The target is the intracellular proteinase inhibitor from Ferrimonas, possibly a single domain of it.

Target sequence: MKHLWILTLAMALSGCGSEVATEAASVTPPKAPLQAAETPTLVQETAMSVLTMALEVPNTQWSRDQALPVTLTISNDTEGDTEVTILSGMTADLVMTGAEGVVWQFSHEMMFTQALREWYIGAGTVKTLSFTISSERLSALAPGKYTLQAVLNTREHPETAPLVIQLK

Starting minibinder: EDVVYVLMGYGFEGKTETEIYNIFDTEEEMEEALEKFKEKFPDAKEYDGEDDWDEDEYDEYEEQEIPYFNNTRRIRR

All structures and binding outcomes here are computational estimates, and none has been measured.

Consider Thr18Lys with Asp48Asn, a pair predicted to worsen binding greatly. In the starting design, our parent sequence until a variant outperforms it, Thr18 lies on the binder's second strand and only grazes target Thr128, while Asp48 sits in a loop with no lasting target contact. The variant has no reliable bound model, and such sparse contacts do not explain why.

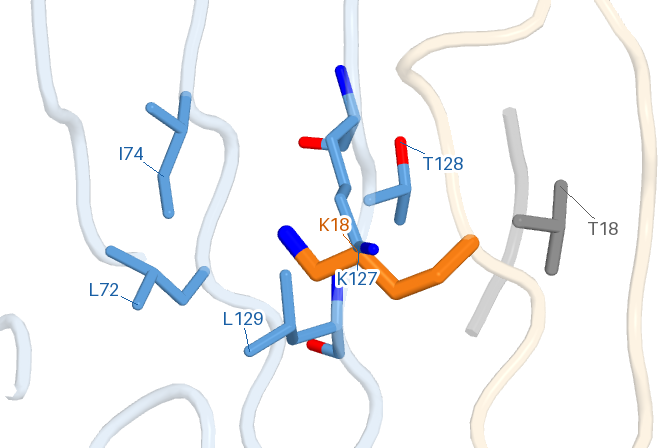
Thr18Lys near target Lys127, Thr128 and Leu129, with the old side chain gray, the new one orange and target residues blue. These views use one predicted model apiece and draw its polar contacts as dashes; the description keeps to bonds found in a majority of the models.

It seems that Met8Ala with Phe12Leu, placed in the parent sequence, is very unfavorable to predicted binding. Both positions lie on the binder's first strand, neither holds onto the target, and the variant cannot be placed with confidence. Shrinking hydrophobic side chains may disturb the binder's own packing, but either mutation could be responsible.

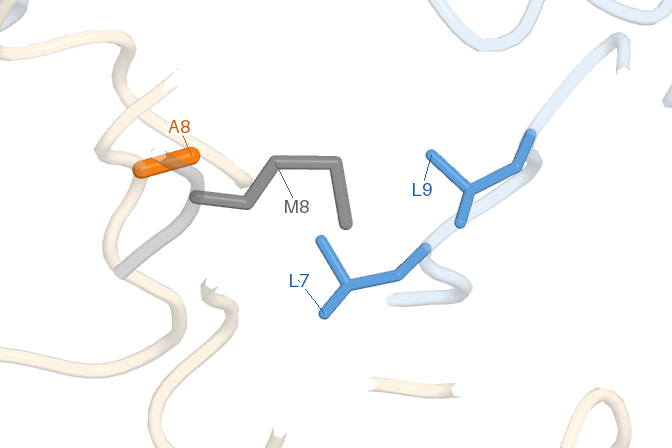
Met8Ala, overlaid on the parent's pose, with target Leu7 and Leu9.

Next come Lys15Tyr and Asp25Tyr, both in binder loops and together probably looser-binding than the parent sequence. Lys15 hydrogen-bonds to the backbone of target Ala123, rests against Gly124 and Thr125, and pairs its backbone with Val126. Asp25 sits near the similarly charged target Glu136. The variant's position on the target is uncertain, so any relief of that repulsion appears to be outweighed, perhaps by the loss of the lysine or the added bulk.

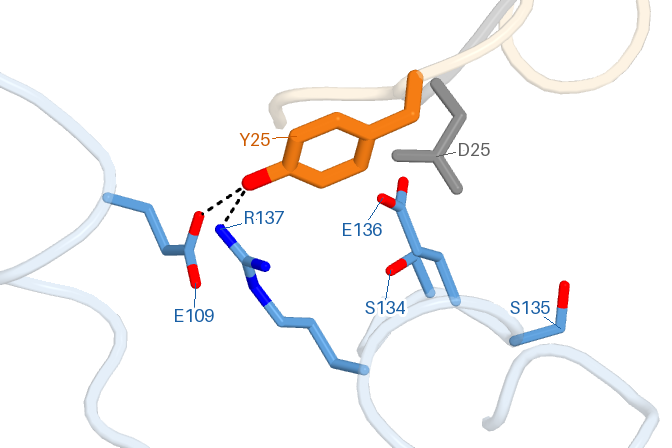
Asp25Tyr beside target Ser134, Ser135, Glu136 and Arg137.

Consider Glu19Asp with Tyr58Gln, which the model expects to weaken binding sharply. Glu19, on the binder's second strand, forms a salt bridge with target Lys127, hydrogen-bonds to Thr91, lies against Leu129 and pairs its backbone with Thr128 and Ser130. Tyr58, on the binder's second helix, has no persistent contact. No dependable complex emerges. Aspartate keeps the charge but is one methylene shorter and may fall short of its partners, although the accompanying mutation prevents a firm conclusion.

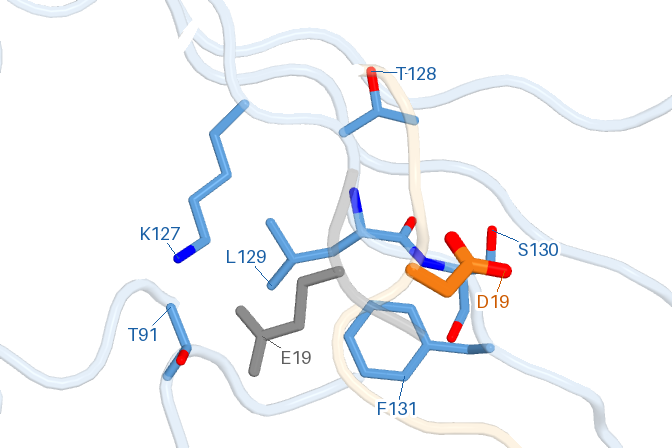
Glu19Asp, overlaid on the parent's pose, with target Thr91, Lys127 and Leu129.

Val4Ile, on the binder's first strand, seems inconsequential for predicted binding. Valine makes no stable contact, and the longer isoleucine just brushes target Glu109. As the binder shifts, its Tyr21 gains a hydrogen bond to the backbone of target Gly89, and its Asp52 reaches Phe112 and Thr113. Meanwhile, binder Tyr21 leaves target Met110, and binder Asn22 loses its packing on target Phe131 and its bond to the Thr132 backbone. Gains and losses apparently cancel, and we keep the parent.

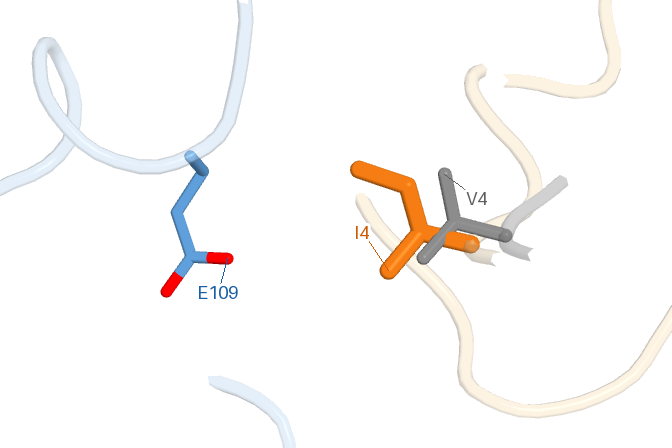
Val4Ile next to target Glu109.

Now take Glu19Gln alone, probably far looser-binding than the parent sequence. Glutamine has nearly the shape of glutamate and can still hydrogen-bond, but it cannot form the salt bridge with target Lys127, and no convincing complex is modelled. This single mutation suggests that the negative charge matters. Read alongside the aspartate variant, it hints that the position needs both charge and reach.

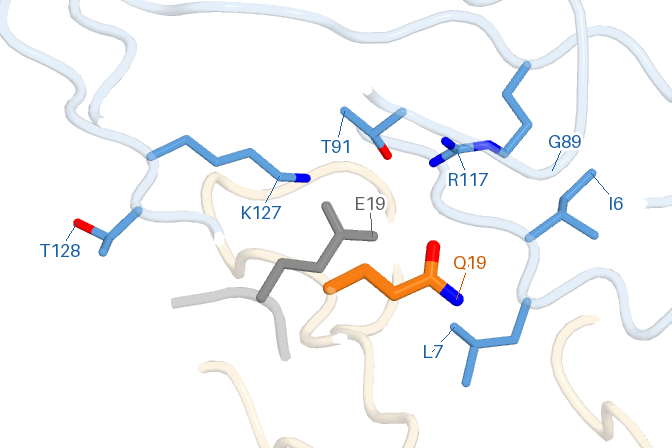
Glu19Gln, overlaid on the parent's pose, with target residues including Thr91, Lys127 and Thr128.

Consider Glu55Gln, which tends to leave predicted binding alone. The glutamate, on the binder's second helix, has no regular partner, whereas the glutamine settles against target Arg117. With the accompanying shift, binder Tyr21 comes off target Met110 and binder Asn22 off target Phe131. The same chemical change thus has very different effects at positions 19 and 55, plausibly because only Glu19 has a salt bridge to lose. The parent stays.

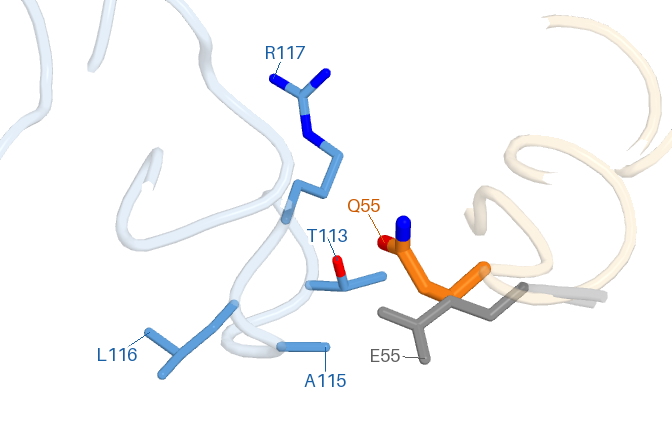
Glu55Gln near target Thr113 and Arg117, with the old binder overlaid on the new pose.

It seems that Glu63Trp is highly unfavorable to computed binding. Glu63 also lies on the binder's second helix without a sustained target contact, yet the variant has no trustworthy bound arrangement. The contacts offer no explanation, though a large aromatic ring in place of a charged group could unsettle the binder itself.

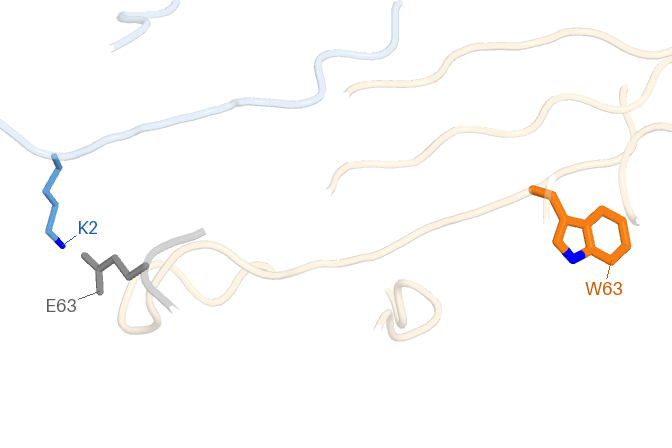
Glu63Trp, overlaid on the parent's pose, with target Lys2.

Next are Tyr21Glu and Trp53Phe, together probably looser-binding than the parent sequence. Tyr21, on the binder's second strand, lies against a hydrophobic patch formed by target Phe106, Met110 and Phe112. Trp53, in a binder loop, does not engage the target. The variant's placement is unresolved. Putting a charge against that patch is likely to be costly, although the smaller ring at position 53 may contribute.

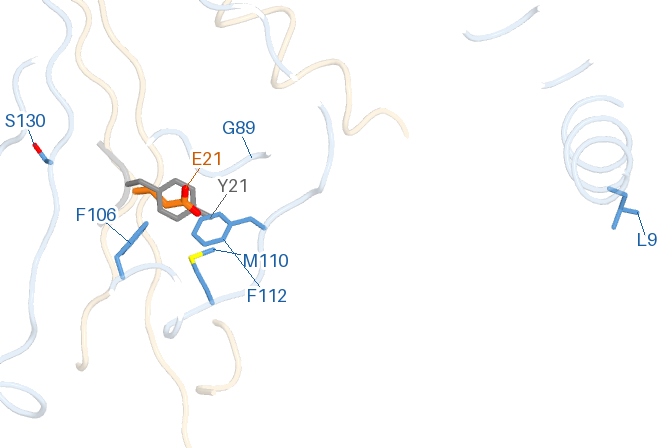
Tyr21Glu facing target Phe106, Met110 and Phe112.

Consider Tyr58Glu with Arg77Tyr, expected to worsen binding substantially. Arg77, the binder's C-terminal residue, hydrogen-bonds to the backbone of target Ser107 and lies along His108, Glu109 and Met110, while binder Tyr58 has no steady partner. No credible complex remains. A rigid, neutral tyrosine may be a poor substitute for a flexible arginine here. However, both variants that replace Tyr58 fare badly, so we cannot single out position 77.

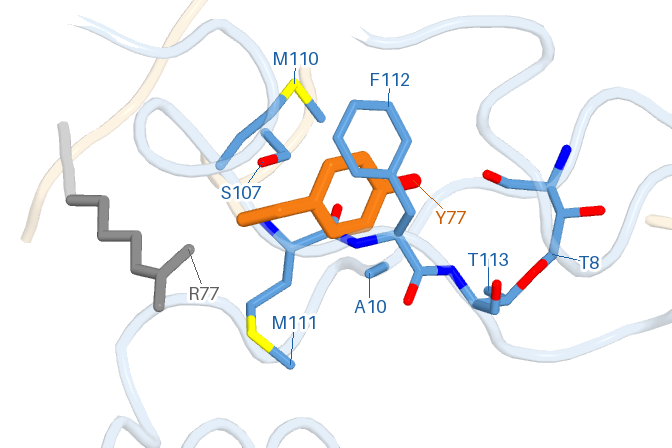
Arg77Tyr, overlaid on the parent's pose, with target Ser107, Met110 and Met111.

It seems that Glu17Trp with Glu19Lys is strongly unfavorable to modelled binding. Glu17, on the binder's second strand, pairs its backbone with target Val126 and Thr128 and rests on Lys127, the salt-bridge partner of binder Glu19. The variant removes both acids, adds a positive charge nearby and yields no reliable complex. This fits a need for negative charge opposite target Lys127, without separating the two mutations.

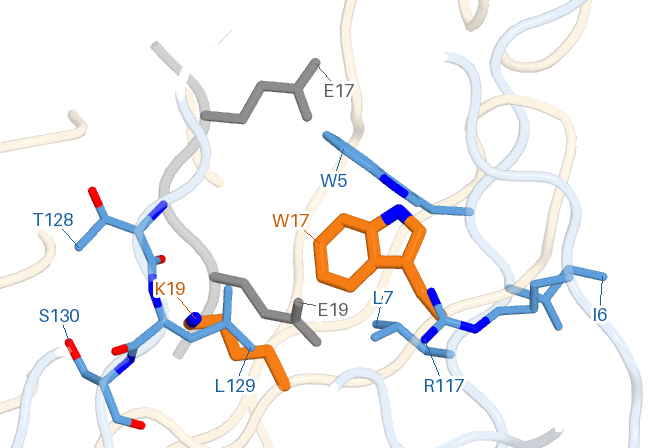
Glu17Trp and Glu19Lys, overlaid on the parent's pose, with target residues including Thr128, Leu129 and Ser130.

Now take Tyr21Asn with Asn71Ala, together probably tighter-binding than the parent sequence. Where the tyrosine covers target Phe106, Met110 and Phe112, the asparagine contacts Phe106 and Phe131, and its backbone pairs with Ser130. Position 71, on the binder's third strand, stays clear of the target. The binder shifts so that its Met8 meets target Met110, its Ile23 leaves that residue, and its Asn22 loses the bond to the target's Thr132 backbone. A small, neutral residue may let the strands pair more closely without the charge that glutamate brings, though Asn71Ala could share the credit. This variant becomes the parent sequence.

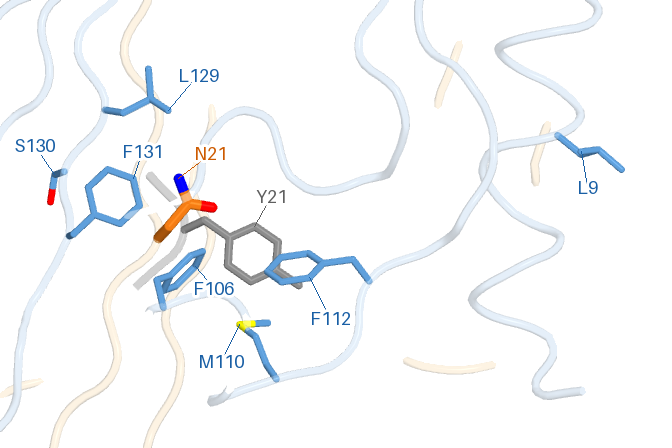
Tyr21Asn among target Phe106, Met110, Phe112, Ser130 and Phe131.

Consider Glu17Lys with Arg76Leu, predicted to worsen binding greatly. In the new parent, binder Glu17 keeps its backbone pairing, forms a salt bridge with target Lys127 and hydrogen-bonds to Trp119. Arg76, in the binder's tail, forms a salt bridge with target Glu136, though it also lies against the positive Arg137. The variant cannot be confidently positioned. Neither new side chain can maintain its predecessor's salt bridge, and the lysine would face a like charge, so both may contribute.

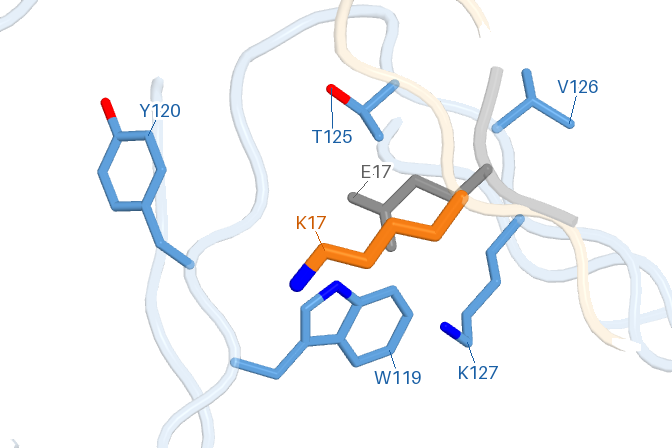
Glu17Lys, overlaid on the parent's pose, with target Trp119, Thr125 and Lys127.

It seems that Phe12Lys, placed in the parent sequence, is favorable to predicted binding, and it is carried forward. Neither side chain at this first-strand position holds a target contact, but the binder shifts and its Ile23 regains target Met110. The benefit is presumably indirect. The phenylalanine is dispensable in this background, which casts some suspicion on Met8Ala in the earlier pair with Phe12Leu, without settling the matter.

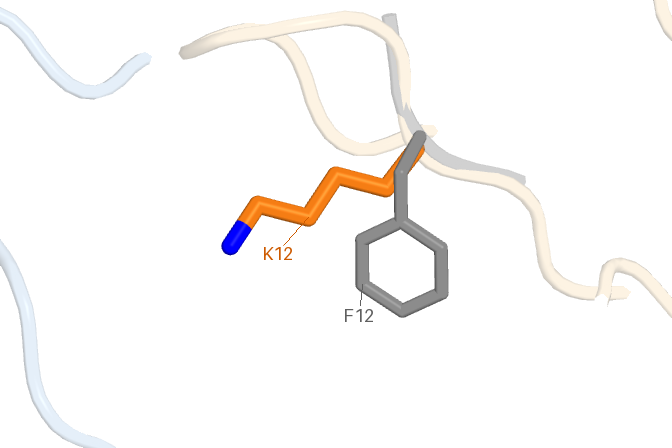
Phe12Lys, with no target residue near enough to be drawn.

Next come Thr16Lys and Tyr68Leu, together probably tighter-binding than the parent sequence. Position 16, on the binder's second strand, only skims target Val126 before and after, and position 68, on the third, stays out of contact. The differences appear elsewhere as the binder resettles: its Asp52 packs against and hydrogen-bonds to target Thr113, its Tyr58 reaches target Arg117, and its Asn22 stops packing against target Ser130. These new contacts may account for the gain, but neither mutation can be credited alone. Both are kept.

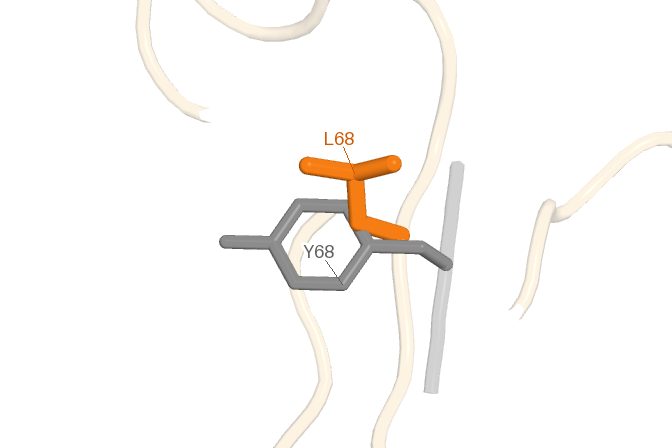
Tyr68Leu, with no target residue within drawing range.

This variant is the best overall, with a confidently modelled interface and far better predicted binding than the starting design. It carries Phe12Lys, Thr16Lys, Tyr21Asn, Tyr68Leu and Asn71Ala.

Final sequence: EDVVYVLMGYGKEGKKETEINNIFDTEEEMEEALEKFKEKFPDAKEYDGEDDWDEDEYDEYEEQEIPLFNATRRIRR

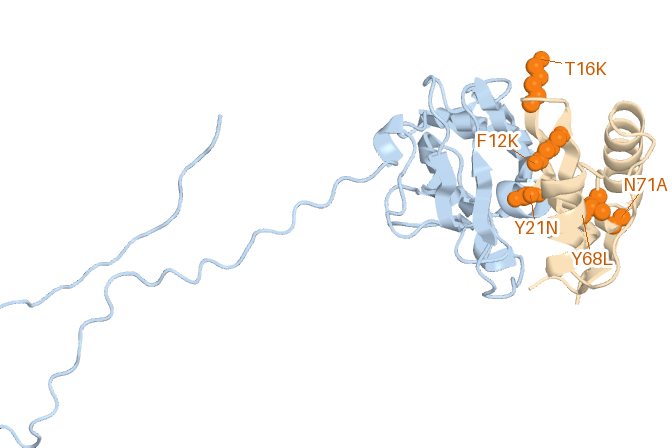
The whole final complex, with the target pale blue, the binder pale orange and side chains that differ from the start as orange spheres.

The predictions favor a binder that pairs its backbone, through positions 15, 17, 19 and 21, with the target strand from Val126 to Ser130. They favor glutamates at binder positions 17 and 19 opposite target Lys127, with the clearest evidence at 19, and a small, neutral residue such as asparagine at 21. In the final model, hydrophobic binder residues Val6, Met8 and Ile23 cover the target patch of Phe106, Met110 and Phe112.

Around this core, the model uses binder Lys15 at target Ala123, binder Arg76 and Arg77 near target Glu136 and Met111 respectively, and binder Tyr58 against target Arg117. Polar binder residues Asn22, Asp25 and Asp52 hydrogen-bond to target Ser130, Ser134 and Thr113, in that order. None of these is tested alone.

The predictions argue against neutralizing binder Glu19 and, less certainly, against shortening it, placing positive charge opposite target Lys127, putting an acid against the hydrophobic patch or replacing the tail arginines. Binder positions outside the interface also deserve care, since the predictions favor lysine at 12 and strongly disfavor tryptophan at 63.